User: My target is RNA polymerase subunit sigma-70 from Micrococcaceae: MDRTHTPGGTVLQRYDDVFAALHREHRDRVFSFIHRRVSSREAAEELTNDVFRIAWQRNPQASDVTPAWLLTVARNVIGNEYRRRERAEHLMQRVRDSVVLAARAGNGAGQQAVADSLLRLREKEREVLLLAYWDDLSTTEISEVLGCSPSAAKVRLHRARAAFAQMMPAALMAEEGA

My starting design is a 76-residue minibinder: MSKKEKLKKYKKYLLILLALYELGVNYYKAVLEKWKKEGYDGESAKSIKRSYEKAKKKVEKTKKKIKKVEEELKKV

Here is the predicted structure of the unmutated complex.
Amino acid sequence: MDRTHTPGGTVLQRYDDVFAALHREHRDRVFSFIHRRVSSREAAEELTNDVFRIAWQRNPQASDVTPAWLLTVARNVIGNEYRRRERAEHLMQRVRDSVVLAARAGNGAGQQAVADSLLRLREKEREVLLLAYWDDLSTTEISEVLGCSPSAAKVRLHRARAAFAQMMPAALMAEEGA
Amino acid sequence: MSKKEKLKKYKKYLLILLALYELGVNYYKAVLEKWKKEGYDGESAKSIKRSYEKAKKKVEKTKKKIKKVEEELKKV
Repeated sequence: MDRTHTPGGTVLQRYDDVFAALHREHRDRVFSFIHRRVSSREAAEELTNDVFRIAWQRNPQASDVTPAWLLTVARNVIGNEYRRRERAEHLMQRVRDSVVLAARAGNGAGQQAVADSLLRLREKEREVLLLAYWDDLSTTEISEVLGCSPSAAKVRLHRARAAFAQMMPAALMAEEGA
Repeated sequence: MSKKEKLKKYKKYLLILLALYELGVNYYKAVLEKWKKEGYDGESAKSIKRSYEKAKKKVEKTKKKIKKVEEELKKV
């Protein structure tokens, strides 16, 4: 019944509603991205909150908040977190750990071979594959996250796929004999 | 390039995607199993469960595309 309104209350309430919708739409994606790159659930929750706090502070109208922008912020807060901890660990090592975790959940040698192939890639190759296929980013979105041109992102993704395919056992690629 | 060769190349591409998507699903499964074992069932577990279900749908879409390509290859 009774809501207290300031002169700007309707405007502020509208921003809260837009932000709540933005959070609801993107929170899962941001959390999964961060959790794959840090080892603690609690740290991933804290950093996820930081991402959305930054989004609110920088884009209170939510007009330029995209998944790529949010994941760019997320990658930055992860980097800051590792620097704050004064650790030699690198975000790329946590990505490798996530692949190992995924392999343990797999059933049988096929899933292990996929994980092994992914682990033998160069770090940049592995990163772009995960951005594309685990984080569901387009090549344009990948270019924003990595700070490169869209055409460079396309080339990097194409090369990463080729390198991965070369590492994969032929039996898993279902190749027919010539 | 022949139609058959184009279809084989596309199938190869889809198999790469499928391998990466299936491993991605296993990541979510592993996290959910770990947290269940630890007795955690809070909001972050619900969040990962939703991501897990979305990832499984992408695997099914990719398998459907592969089946379609295999059917087209039988005609060539």

How does it sit?

Reply: The structures and outcomes here are all model predictions, so experiments might disagree. The binder's first helix lays Ile16, Ala19, Leu20 and Leu23 across a largely hydrophobic target patch that includes Val114, Tyr133, Trp134 and Phe164. Further along, its Tyr27, Tyr28 and Trp35 meet the target helix bearing Phe31, His35 and Arg36. The second helix adds mostly polar contacts.

User: Does changing leucine 23 to threonine, tyrosine 28 to isoleucine and valine 31 to threonine strengthen binding?

Reply: No, predicted binding roughly matches the start, which remains the baseline. Binder Thr23 gains a hydrogen bond to target Trp134, while position 28 loses one to target Arg36. These changes may offset each other.

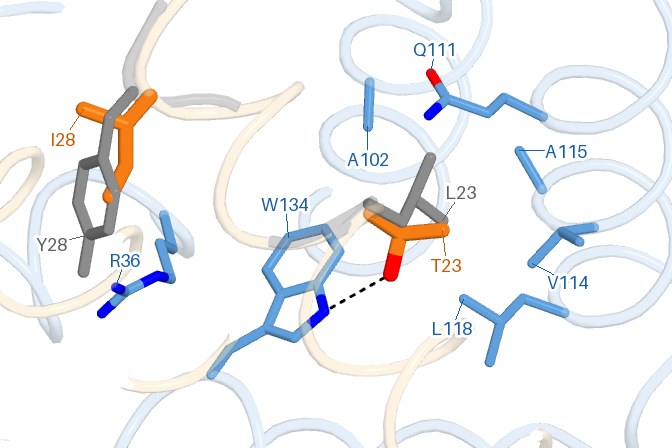
Leucine 23 to threonine and tyrosine 28 to isoleucine, with old side chains gray, new ones orange and target residues, including Arg36 and Trp134, blue. Only one of the repeated predictions is pictured each time, with dashes for its possible hydrogen bonds; only those that persist from model to model count as bonds in the text.

User: Is binding preserved, improved or reduced by glycine 24 to aspartate?

Reply: Improved, in the prediction. Glycine hardly reaches target Trp134, whereas aspartate rests against it and forms a salt bridge with target Arg36. Pairing with that positive charge probably explains the gain. This becomes the baseline.

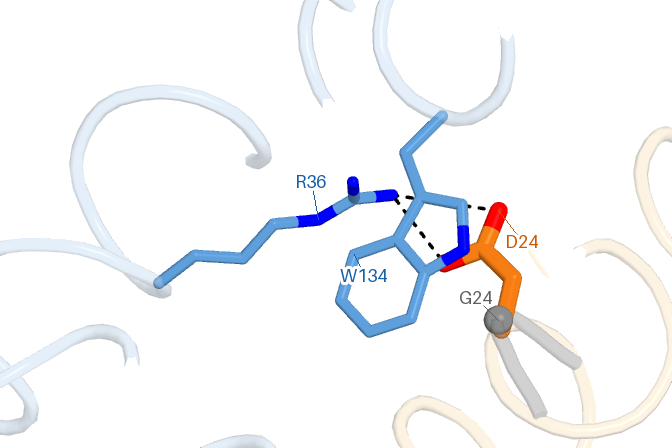
Glycine 24 to aspartate, beside target Arg36 and Trp134.

User: Is alanine 19 to glycine enhancing, neutral or detrimental?

Reply: Neutral for computed affinity, so the baseline stands. Removing the methyl group loosens contact with target Val114 and Phe164, but new hydrogen bonds from binder Glu22 and Leu23's backbone to target Gln111 may compensate.

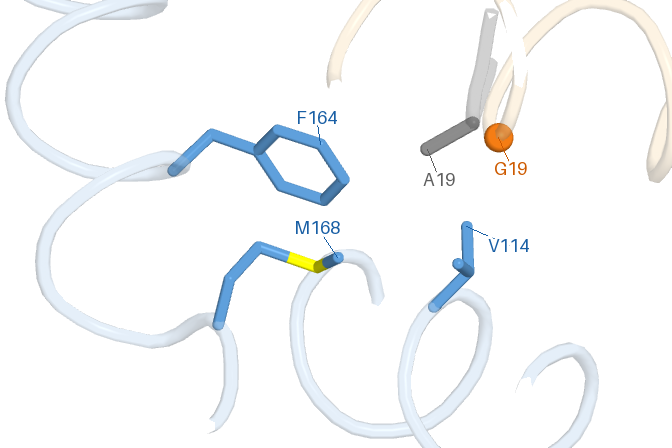
Alanine 19 to glycine, near target Val114, Phe164 and Met168.

User: My colleague thinks aspartate 24 to tryptophan with alanine 30 to phenylalanine weakens binding. Is that true?

Reply: Yes, the predictions agree. Binder Trp24 still touches target Trp134 but gives up the salt bridge, while Phe30 meets target Leu101 as alanine does. The missing charge is a plausible cause, though this step isolates neither mutation.

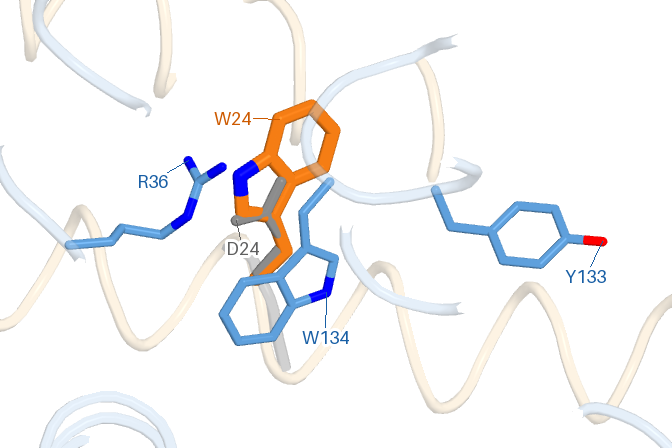
Aspartate 24 to tryptophan, with target Arg36, Tyr133 and Trp134.

User: Does tyrosine 28 to asparagine give stronger binding than the baseline?

Reply: No, modelled binding weakens. Tyrosine lies against target Ser32 and hydrogen-bonds to target Arg36. Asparagine only grazes that arginine and seems too short to do either job.

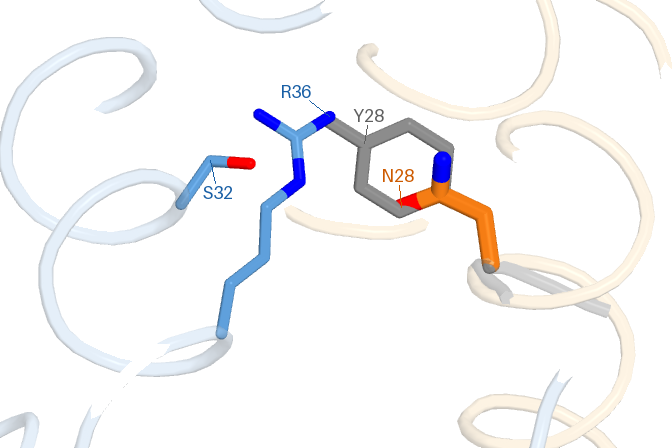
Tyrosine 28 to asparagine, near target Ser32 and Arg36.

User: How does binding fare with tyrosine 28 to aspartate, tryptophan 35 to glutamate and isoleucine 48 to tyrosine?

Reply: It is predicted to fall. Binder Asp28 and Glu35 form salt bridges with target Arg36 and Arg41 respectively. Binder Tyr48 reaches beyond target Phe31 to His35 and Arg41, the residues the tryptophan covers in the baseline. Apparently these gains cannot replace the original aromatic contacts.

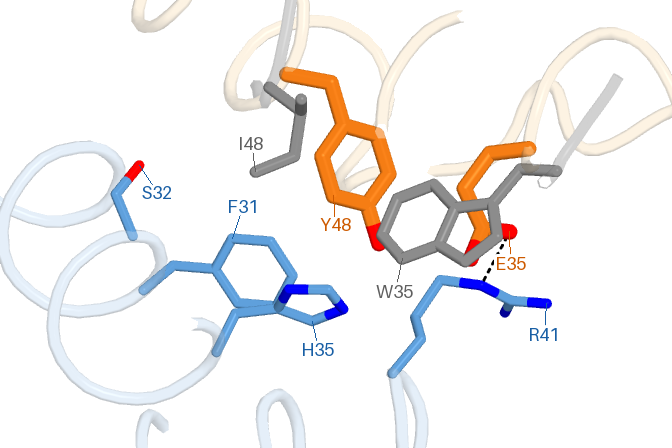
Isoleucine 48 to tyrosine and tryptophan 35 to glutamate, with target Phe31, His35 and Arg41.

User: How would you classify aspartate 24 to alanine with lysine 63 to phenylalanine?

Reply: Strongly detrimental to predicted affinity. Target Arg36 loses both the salt bridge and its hydrogen bond with binder Tyr28. Position 63 makes no lasting target contact either way, so suspicion falls on position 24, without proof.

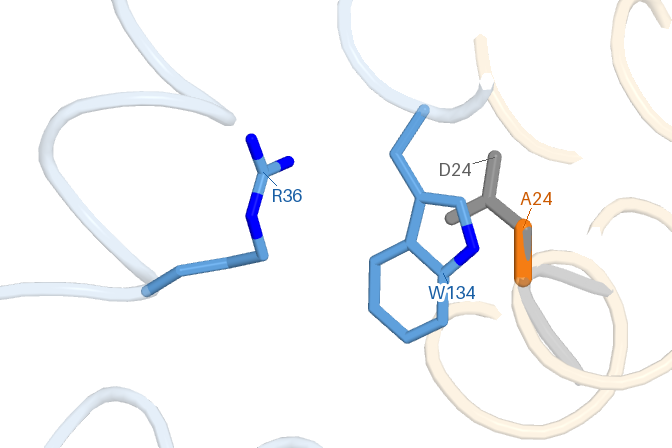
Aspartate 24 to alanine, beside target Arg36 and Trp134.

User: My colleague expects poorer binding from aspartate 24 to methionine. Do you?

Reply: Yes, computed binding is far weaker. Methionine keeps contact with target Trp134 but cannot pair with the charge of target Arg36, which also loses hydrogen bonds to binder Tyr27 and Tyr28. The aspartate may help organize this polar cluster.

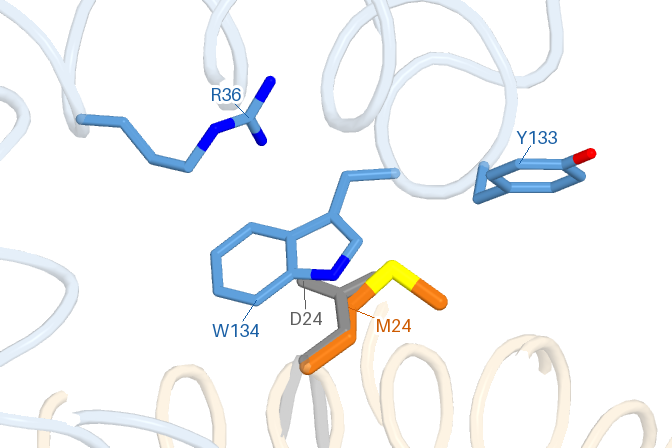
Aspartate 24 to methionine, with target Arg36, Tyr133 and Trp134.

User: Does aspartate 24 to phenylalanine bring stronger binding?

Reply: No, predicted binding weakens. The ring touches target Leu130, Tyr133 and Trp134, but the salt bridge goes, as does binder Leu20's backbone hydrogen bond to Trp134. Broader hydrophobic contact appears a poor exchange.

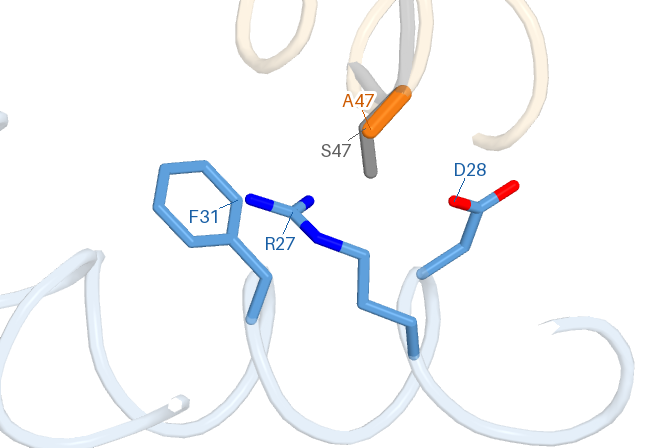
Serine 47 to alanine, near target Arg27, Asp28 and Phe31.

User: Before that phenylalanine step comes serine 47 to alanine, on the same baseline. Is binding preserved, improved or reduced?

Reply: Reduced, by prediction. Serine hydrogen-bonds to target Asp28, while alanine merely touches it, so the hydroxyl probably matters.

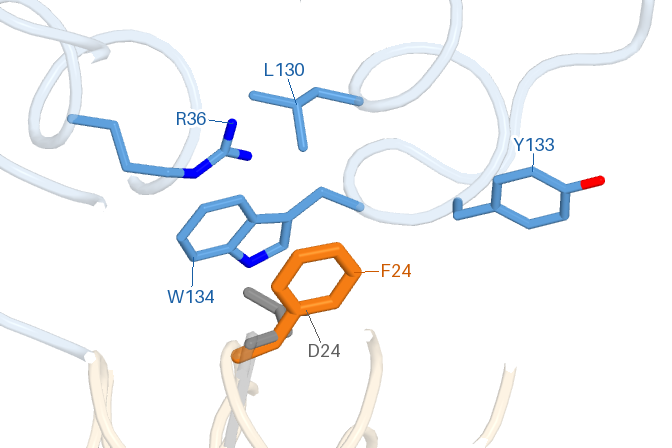
Aspartate 24 to phenylalanine, with target Arg36, Leu130, Tyr133 and Trp134.

User: Is aspartate 24 to leucine enhancing, neutral or detrimental?

Reply: Detrimental to modelled affinity. Leucine branches like aspartate and still meets target Trp134, yet offers target Arg36 no salt bridge. That again points to charge.

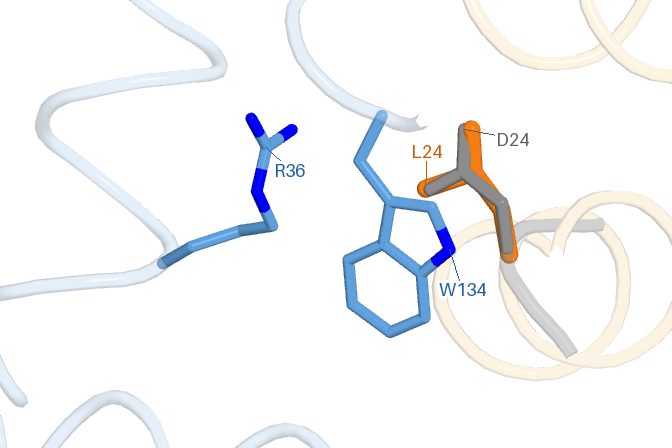
Aspartate 24 to leucine, beside target Arg36 and Trp134.

User: My colleague suspects tyrosine 13 to lysine with tyrosine 27 to glutamate weakens binding. Your opinion?

Reply: No, predicted binding is stronger, and both mutations join the baseline. Position 27 trades hydrogen bonds to target His35 and Arg36's backbone for a salt bridge with Arg36. Position 13 replaces ring contact with a like charge near target Arg161. Glutamate looks the likelier contributor, but it is not tested alone.

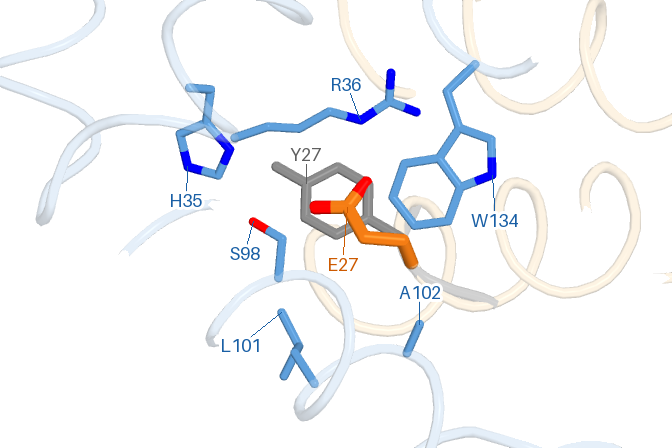
Tyrosine 27 to glutamate, with target His35, Arg36, Ser98 and Trp134.

User: Does glutamate 43 to tyrosine with glutamate 70 to arginine strengthen binding?

Reply: No, computed binding drops sharply. Neither glutamate holds a steady target contact. Binder Tyr43 leans on target Arg27, Arg70 skims target Glu175, and binder Ser51 loses its hydrogen bond to target Ser32. These contacts hardly explain so large a loss.

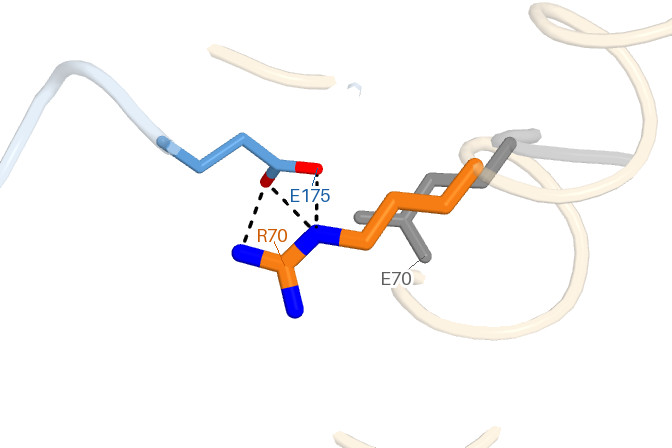
Glutamate 70 to arginine, near target Glu175.

User: Is binding preserved, improved or reduced with glutamate 43 to tyrosine alone?

Reply: Reduced in the prediction, though less severely. Tyrosine again adds contact with target Arg27. Perhaps glutamate's longer-range attraction to that arginine is worth more.

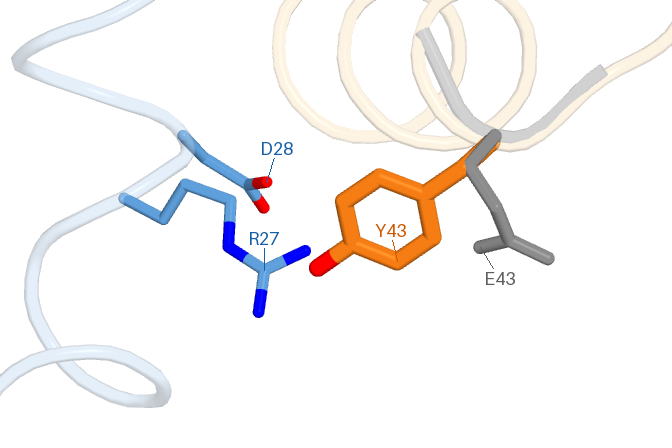
Glutamate 43 to tyrosine, near target Arg27 and Asp28.

User: How would you classify leucine 15 to lysine, serine 51 to alanine and glutamate 70 to arginine together?

Reply: Enhancing for predicted affinity, so all three are kept. Binder Lys15 retains leucine's contact with target Met173 and adds a hydrogen bond to the backbone of target Ala174. Binder Ala51 forfeits the hydrogen bond to target Ser32, and Arg70 has no steady partner. Lysine's long chain and polar tip may suit this spot, but no single mutation can be credited.

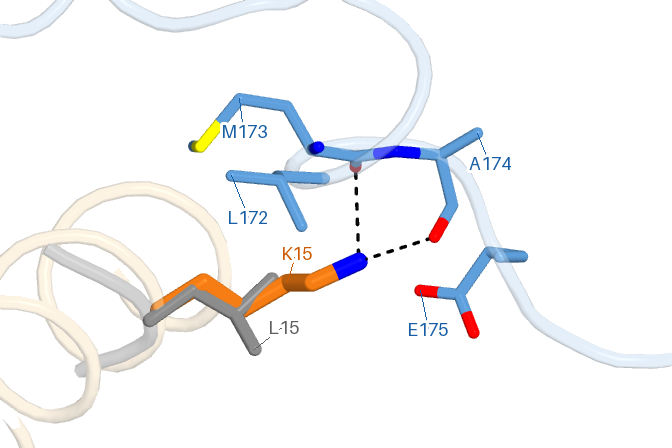
Leucine 15 to lysine, beside target Met173, Ala174 and Glu175.

User: Which design is best overall?

Reply: This latest baseline, predicted to bind far better than the start, with a confidently modelled interface. It carries Lys13, Lys15, Asp24, Glu27, Ala51 and Arg70: MSKKEKLKKYKKKLKILLALYELDVNEYKAVLEKWKKEGYDGESAKSIKRAYEKAKKKVEKTKKKIKKVREELKKV

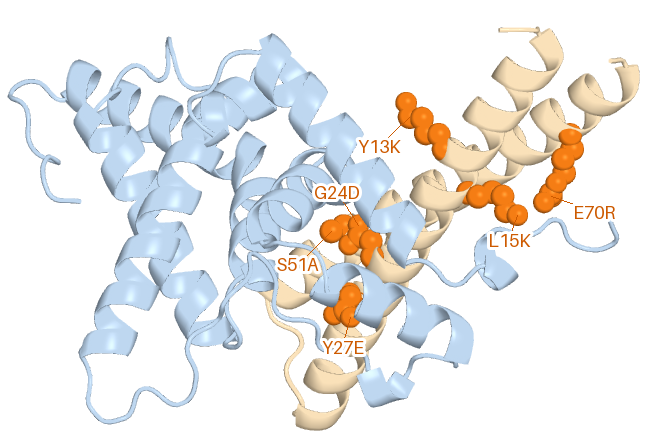
The final complex, with the target pale blue, the binder pale orange and side chains that differ from the start as orange spheres.

User: What does this target want from a binder?

Reply: The predictions favor a hydrophobic face, with binder Ile16, Leu17, Leu20 and Leu23 covering the target patch around Tyr133, Trp134 and Phe164. Beside it, the clearest preference is aspartate at 24, facing target Arg36. They also favor tyrosine at 28 to reach that arginine, serine at 47 for target Asp28 and, less certainly, tryptophan at 35 over target Phe31 and His35.

Binder Lys15 and Glu27 are supported only in combinations, and in the final model Glu27 bonds to the backbone of target Ala102 and Ala103 instead of pairing with Arg36. The predictions discourage nonpolar residues at 24, short polar ones at 28, alanine at 47 and tyrosine at 43.